Mutating a minibinder against a DUF2004 domain-containing protein

The target, a DUF2004 domain-containing protein from Prevotellaceae: MQTFEHKYFGKVSFDANDDAEEVWEGQVDGINVTLWYDQGADVKEEDLDRFALFLENCKDHIKEATQALIENLKEDRSYMDFHLEECKDANLPDEIAEFVSKMTVTDINLWIDSDEHSITMDFMILPEESDEILCVAFDDKGDINGVSWES

The starting binder, a 93-residue helical minibinder: EDALREKLARFFERYRERLEEYAEEIEELIEKGALSPSLAEEYERAARILFGMTPDQVFDYIMSFDDPEEAFRELKERFRALFRRLRQKLSRQ

Modelled complex:
């Protein structure tokens, strides 16, 4: 078992013999944040520092993610077209940048022992009416590494 | 309820398609012992549902709970968490 006393996360413990995968929950600017542990991963304080720095600069990262969503929708409009068709009463914008401007970040997930999808942000267009998510992934260097449509 | 049945059927088909896409690679990782025991168990549980049941069978199970909408919400969160964990382990194009 590894235990850390971290300025941002407080006291957190990572037990390879425990089935619990969610080891910390919090919020930043009203956005739910969850720290995930995969059993057997070796946790370093540098990982926690990197996550904390990301969360402290969350608004800048949301701007980066928003641009990635726009570029993704230029190549694959399926998430947008689905909601334009299924949610006609909502009068959603039929222009990509405007559509993305209506999306909100509902969750941020922090993944121990992941290089390519170290941090993921969940964006939703109509969280009260649709469970459909566009997920933006950041790698362990802080660069965006993909956008995916998740349910 | 008909609305819940339609939402569940859509959810089921979408996740079944995603799991089919990953299944061969995941099975190889399990055979090699490259997945944690808990992740392998969650995959196997999901596969029993998505590959071994029909949407109607899953619907009947969900409707057996006191609060079917909450039960469905919990099922969705479980699958969402599983797929995020699996994507962390898969090589991607």
């Amino acid at each position: 078992m590894q235990t850390f006393e971290h300025k941002y996360f407080g006291k957190v413990s990572f037990d390879a013999n425990d089935d619990a995968e969610e080891v910390w929950e919090g919020q930043v600017d009203g956005i739910n944040v969850t720290l995930w542990y995969d059993q057997g991963a070796d946790v370093k304080e540098e990982d926690l520092d990197r996550f904390a720095l990301f969360l402290e600069n969350c608004k800048d990262h949301i701007k980066e993610a928003t641009q990635a969503l726009i570029e993704n929708l230029k190549e694959d409009r399926s998430y947008m077209d689905f909601h334009l068709e299924e949610c006609k009463d909502a009068n959603l914008p039929d222009e990509i940048a405007e559509f993305v401007s209506k999306m909100t970040v509902t969750d941020i997930n922090l993944w121990i022992d992941s290089d390519e999808h170290s941090i993921t942000m969940d964006f939703m267009i109509l969280p009260e009416e649709s469970d459909e998510i566009l997920c933006v992934a950041f790698d362990d260097k802080g660069d965006i590494n993909g956008v995916s449509w998740e349910s | 309820e008909d609305a819940l049945r339609e939402k569940l059927a859509r959810f089921f088909e979408r996740y079944r398609e995603r799991l089919e896409e990953y299944a061969e690679e995941i099975e190889e990782l399990i055979e090699k012992g490259a997945l944690s025991p808990s992740l392998a168990e969650e995959y196997e549980r999901a596969a029993r549902i998505l590959f071994g049941m029909t949407p109607d069978q899953v619907f009947d199970y969900i409707m057996s709970f006191d609060d079917p909408e909450e039960a469905f919400r919990e099922l969705k969160e479980r699958f969402r968490a599983l797929f995020r964990r699996l994507r962390q382990k898969l090589s991607r194009q």

The target site spans strands carrying Trp36, Trp111, Asp122 and Glu150, loops including Asp113 to His117, and helical residues Phe82 and Glu86. Every structure and outcome here comes from computation, with nothing measured in the laboratory. Each mutant is made from the running best and compared with it. Initially that is the starting binder, which has no reliably predicted pose.

1. What happens with histidine in place of both Ser36 and Arg85, and leucine in place of Arg87? Result: Predicted affinity decreases. These mutations alter a binder loop and remove positive charge from helix 4, but neither design docks convincingly, so contacts cannot explain the loss.

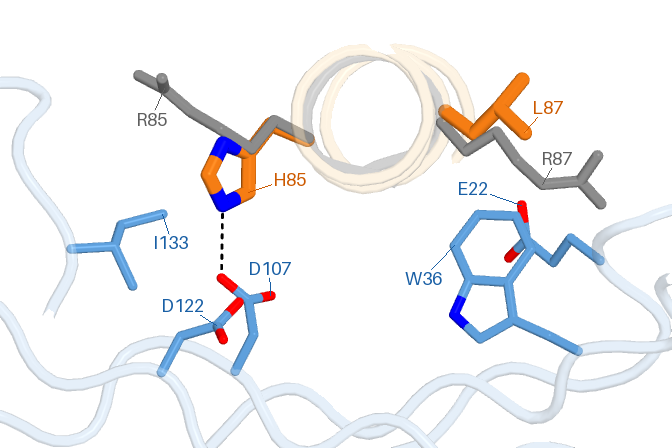
Binder His85 and Leu87 with target Trp36 and Asp122, showing old side chains in gray, new ones in orange and target residues in blue. These views use one predicted model apiece and draw its polar contacts as dashes; a bond that most other predictions lack is treated as absent in the text.

2. What about glutamine in place of Lys89 and glutamate in place of Arg92? Result: Predicted affinity falls. The end of helix 4 becomes more negative, and the pose stays uncertain.

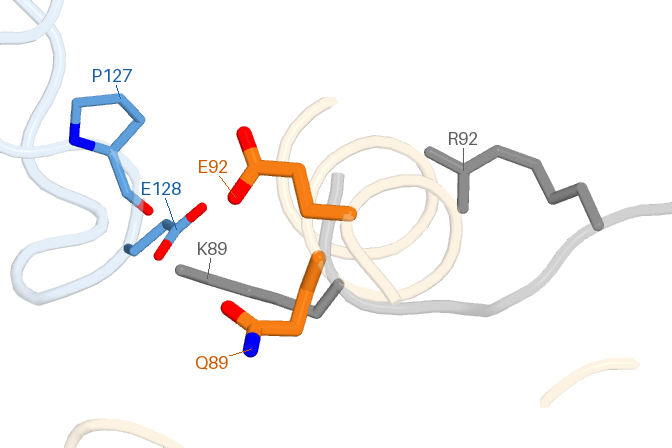
Binder mutations to Gln89 and Glu92, with target Pro127 and Glu128.

3. How does the binder fare with glutamine in place of Arg84 and valine in place of Gln88? Result: The mutant has lower predicted affinity. Helix 4 loses a charge and a polar group, with no dependable contacts to interpret.

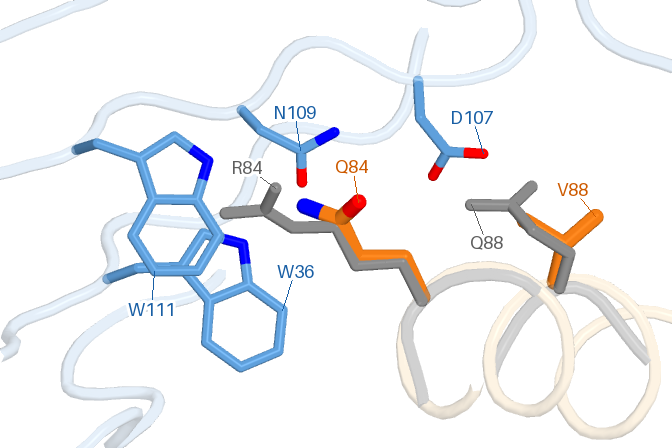
Binder mutations to Gln84 and Val88, with target Trp36 and Trp111.

4. What follows from leucine in place of Lys76, glutamate in place of Arg80 and alanine in place of Arg84? Result: Predicted affinity decreases. A run of basic side chains disappears from helix 4, and docking remains unresolved.

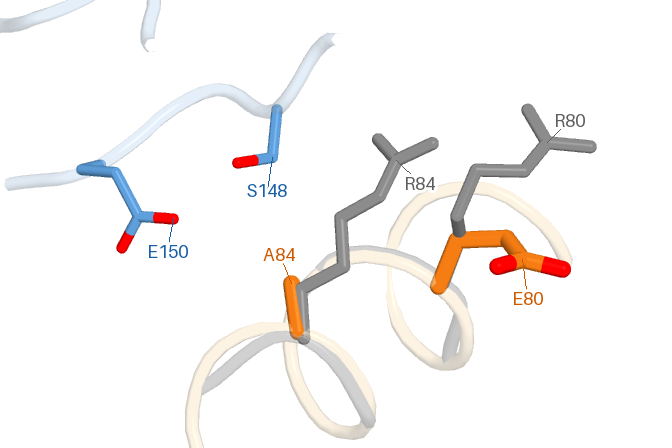
Binder mutations to Ala84 and Glu80, with target Ser148 and Glu150.

5. What do lysine in place of Arg14 and serine in place of Arg87 do? Result: They lower predicted affinity. Helix 1 keeps its charge while helix 4 loses one, and no trustworthy pose emerges.

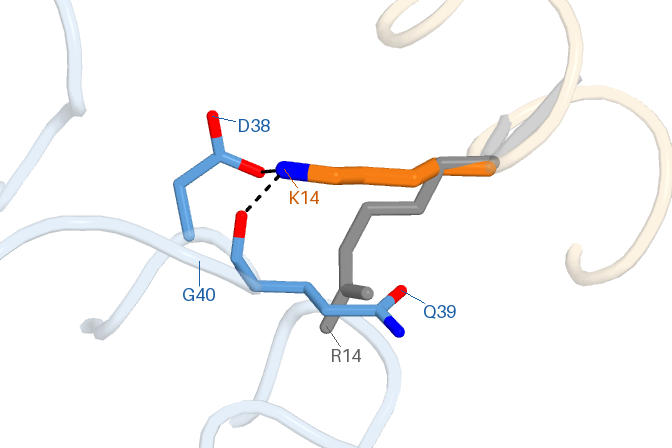
The binder mutation to Lys14, with target Asp38 and Gln39.

6. What about glutamate in place of Arg80 and arginine in place of Lys89? Result: Predicted affinity drops. Charge is reversed at 80 and conserved at 89, but the binder's placement is too uncertain to assign a cause.

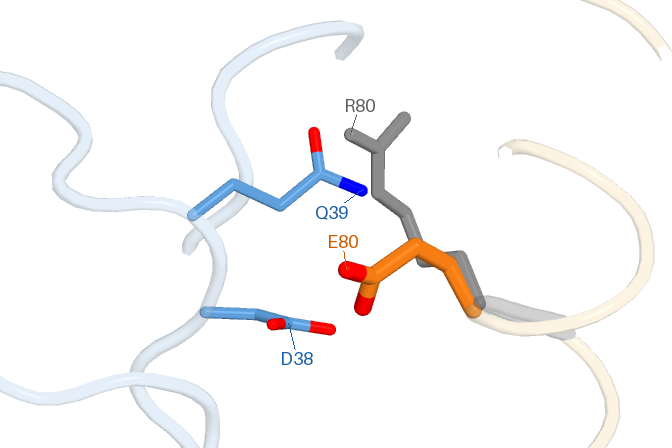
The binder mutation to Glu80, with target Asp38 and Gln39.

7. What happens with glutamine in place of Arg80 and serine in place of Lys89? Result: Predicted affinity decreases, again without a settled pose. Every mutant so far makes helix 4 less positive, which suggests that its charge matters.

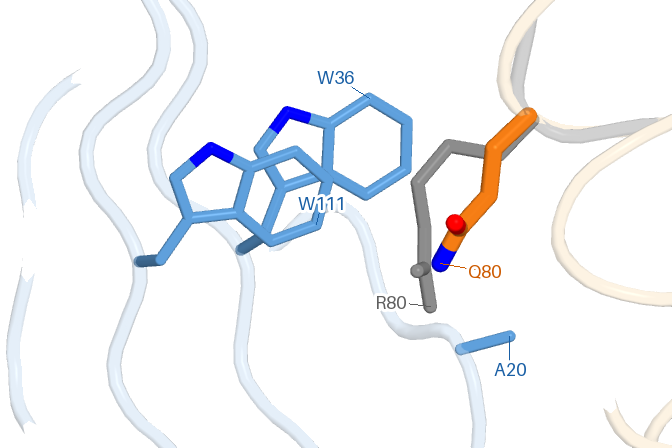
The binder mutation to Gln80, with target Trp36 and Trp111.

8. What comes of arginine in place of Glu6, lysine in place of Arg73 and tyrosine in place of Arg92? Result: Predicted affinity increases, and this mutant becomes the running best. A credible pose appears, with Tyr92 at the end of helix 4 resting against target Glu116. Arg6 and Lys73 make no lasting target contact. The aromatic packing may help, as may the charge reversal in helix 1 given the acidic site, but neither is tested alone.

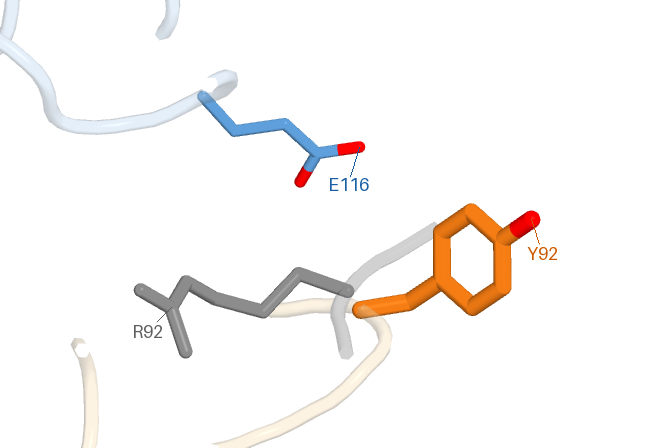
The binder mutation to Tyr92, with target Glu116.

9. What about leucine in place of Arg84 and histidine in place of Gln88? Result: Predicted affinity decreases, and the pose becomes unreliable. In the running best, both original residues lie against target Trp111, and Arg84 forms salt bridges with target Asp122 and Glu150. Leucine can pack but cannot pair with carboxylates, a plausible contributor to the loss.

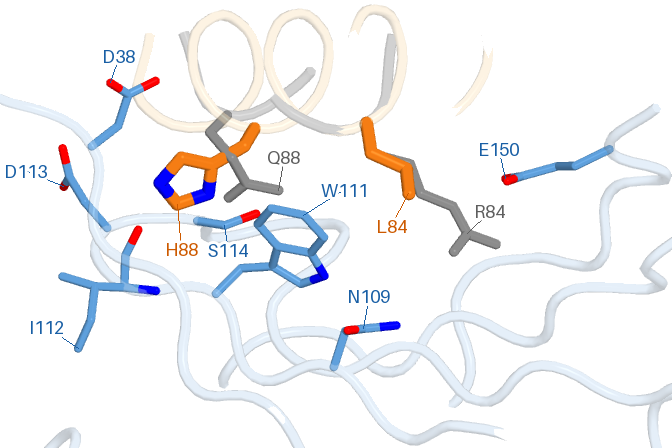
Binder Leu84 and His88 overlaid on the earlier pose, with target Trp111 and Glu150.

10. How do valine in place of Arg14, asparagine in place of Lys76 and histidine in place of Lys89 fare? Result: Predicted affinity decreases sharply, leaving no dependable pose. In the running best, Arg14 packs against target Trp149 and hydrogen-bonds to its backbone. Lys76 forms a salt bridge with target Asp131 and rests on target Ser151, while Lys89 only grazes target Asp38. The shorter, largely neutral replacements probably cannot sustain these interactions.

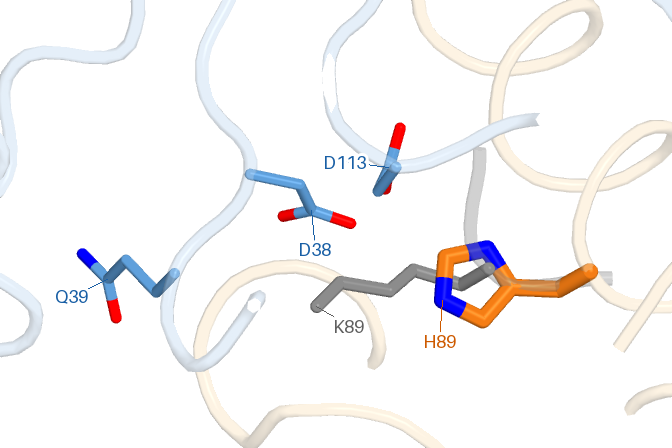
The binder mutation to His89, with target Asp38, Gln39 and Asp113.

11. What do tyrosine in place of Arg14 and lysine in place of Ser38 do? Result: Predicted affinity rises, and both are carried forward. Tyr14 trades arginine's contacts with target Trp149 for packing on target Glu150 and Ser151. In helix 2, Ser38 has no persistent contact, whereas Lys38 lies against target Asp19 and forms a salt bridge with target Glu21. Binder Lys76 also gains packing on target Asp131. Lysine's reach and charge seem suited to the acidic loop, though either mutation could drive the gain.

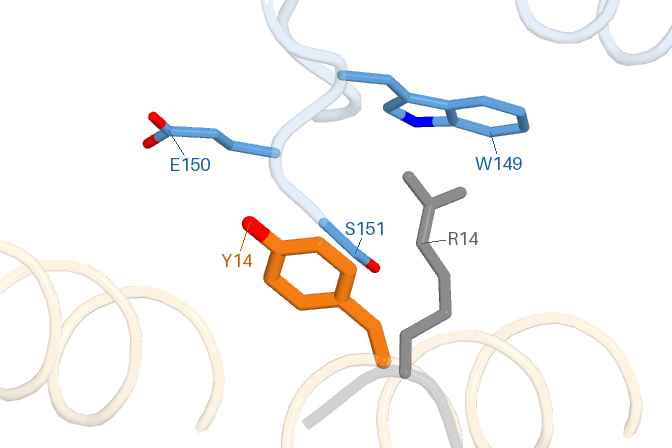
The binder mutation to Tyr14, with target Trp149, Glu150 and Ser151.

12. What happens with arginine in place of Tyr15 and asparagine in place of Lys38? Result: Predicted affinity decreases. Arg15 keeps tyrosine's hydrogen bond to the backbone of target Ser151 but loses the packing there, as does binder Lys76. Asn38 still packs on target Asp19 and adds a backbone hydrogen bond to it, but gives up the salt bridge with target Glu21. Binder Arg10 gains packing on target Phe82, apparently too little to compensate.

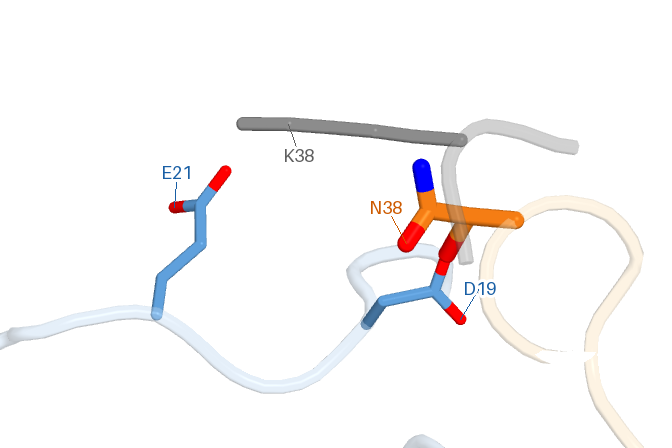
The binder mutation to Asn38, with target Asp19 and Glu21.

13. What about glutamine in place of both Lys38 and Arg84? Result: There is a large decrease in predicted affinity, and docking becomes uncertain. Lys38 in the running best pairs with target Glu21, and Arg84 with target Asp122 and Glu150. Glutamine is polar but neutral, so losing salt bridges from separate helices is a likely explanation.

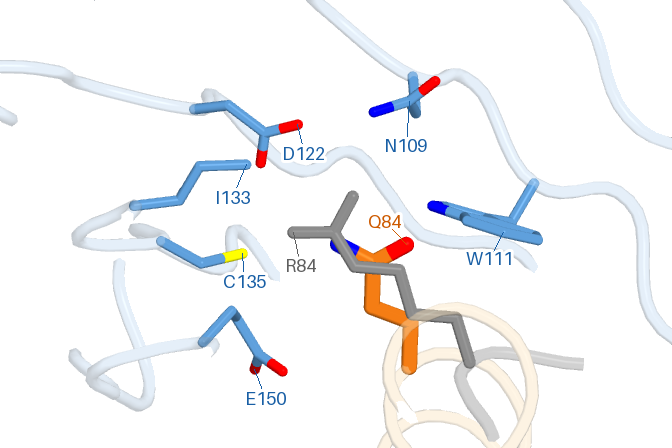
The binder mutation to Gln84, with target Trp111, Asp122 and Glu150.

14. What follows from methionine in place of Glu1 and arginine in place of Lys7? Result: Predicted affinity increases greatly, giving a new running best. Position 1 makes no stable target contact either way. Lys7 merely brushes target Glu129, whereas Arg7 forms a salt bridge with target Asp131. Nearby in helix 1, Arg10 packs on target Phe82, and Tyr14 gains packing and a hydrogen bond to the backbone of target Trp149. In helix 4, Arg87 loses packing on target His117, and Gln88 loses contacts with target Trp111 and Ser114. Firmer anchoring of helix 1 probably outweighs these losses, although removing Glu1's negative charge may contribute.

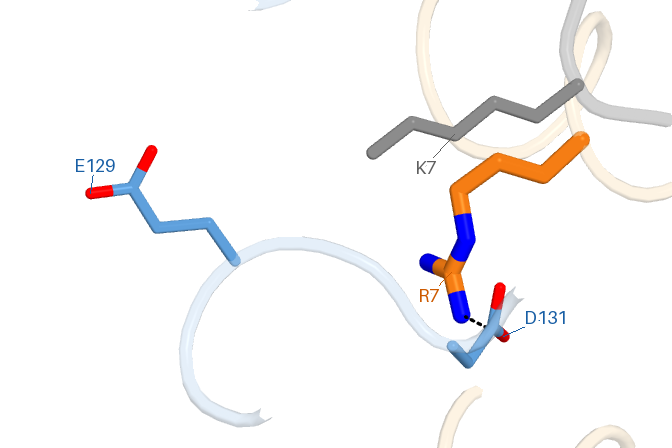
The binder mutation to Arg7, with target Glu129 and Asp131.

15. How does histidine in place of both Lys76 and Tyr92 fare? Result: Predicted affinity falls steeply. His76 still packs on target Asp131, but a hydrogen bond replaces the salt bridge. Tyr92's packing on target Asp115 and Glu116 gives way to glancing contacts between His92 and target Asp113 and Asp115. Histidine seems a poor substitute for lysine's charge or tyrosine's larger ring, though the binder also docks differently, which clouds the comparison.

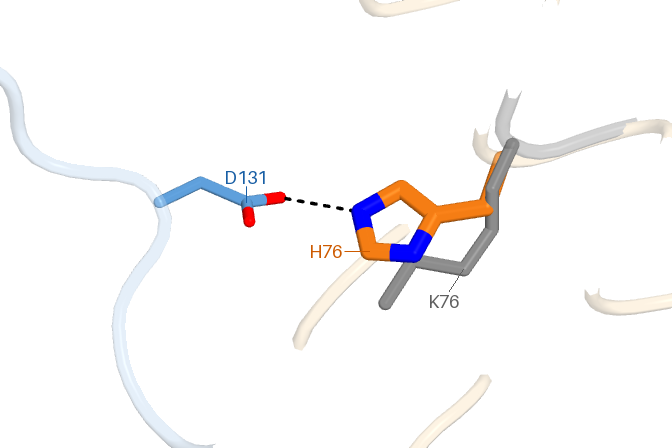
The binder mutation to His76, with target Asp131.

16. What do isoleucine in place of Ala81 and asparagine in place of Gln88 do? Result: They decrease predicted affinity. Ala81 fits against target Trp36 and Trp111, while the bulkier Ile81 keeps only Trp36. Gln88 hydrogen-bonds to the backbone of target Glu116, whereas the shorter Asn88 packs on and hydrogen-bonds to target Ser114. Binder Lys38 and Arg85 gain contacts with target Glu21, and binder Arg87 with target His117. However, binder Tyr14 loses its hold on target Trp149, and binder Ser36 its hydrogen bond to target Asp38, suggesting a costly adjustment across the interface.

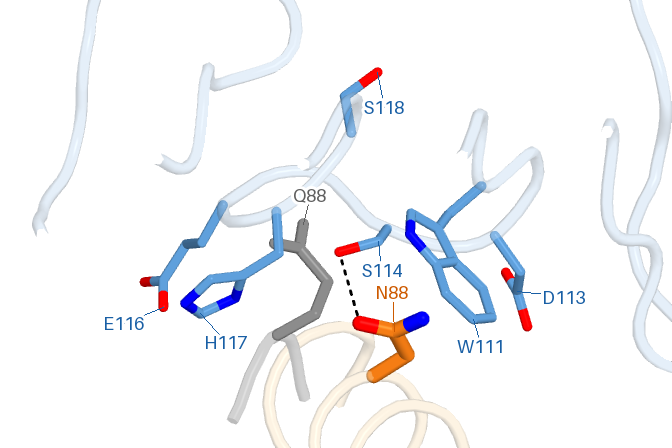
The binder mutation to Asn88, with target Ser114 and Glu116.

17. What about histidine in place of Tyr15, glutamine in place of Glu70 and asparagine in place of Gln88? Result: Predicted affinity decreases. His15 loses the hydrogen bond to the backbone of target Ser151 and scarcely reaches that residue. Position 70 has no consistent target contact before or after. Asn88 again switches to target Ser114, with the same losses at binder Tyr14 and Ser36, hinting that it promotes the adjustment. Binder Lys38 and Arg85 again engage target Glu21, but binder Glu42 also approaches this like charge.

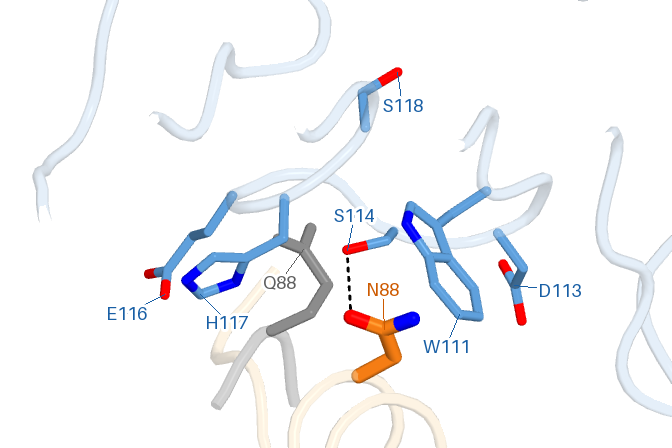
The binder mutation to Asn88, with target Trp111, Ser114 and Glu116.

The best design overall is mutant 14: MDALRRRLARFFEYYRERLEEYAEEIEELIEKGALSPKLAEEYERAARILFGMTPDQVFDYIMSFDDPEEAFKELKERFRALFRRLRQKLSYQ

It carries Met1, Arg6, Arg7, Tyr14, Lys38, Lys73 and Tyr92, with a confidently modelled interface and far higher predicted affinity than the start.

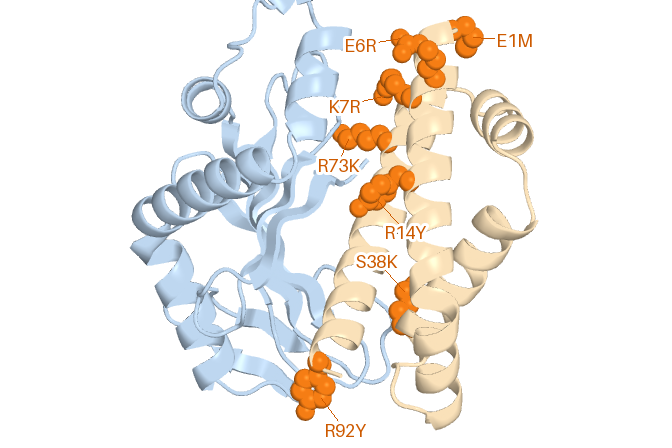
The final complex, with the target pale blue, the binder pale orange and side chains differing from the start as orange spheres.

The predictions favor long, basic side chains facing this target's acids, although no mutation is tested alone. In binder helix 4, Lys76 pairs with target Asp131, Arg84 with Asp122 and Glu150, Arg87 with Glu150, and Lys89 with Asp113 and Asp115, while binder Arg80 and Arg85 hydrogen-bond to the target backbone. In binder helix 1, Arg6 and Arg7 pair with target Glu86 and Asp131. Binder Lys38 lies against target Asp19, Glu21 and Gln39.

They also favor tyrosines at binder positions 14 and 15 along target Trp149 to Ser151, and at 92 against target Asp115 and Glu116. A small residue appears to suit binder position 81 beside target Trp36 and Trp111, and glutamine's reach suits 88. The changes to avoid are neutralizing or reversing charges from 76 to 89, neutralizing Lys38, shrinking the tyrosines, enlarging Ala81 and shortening Gln88.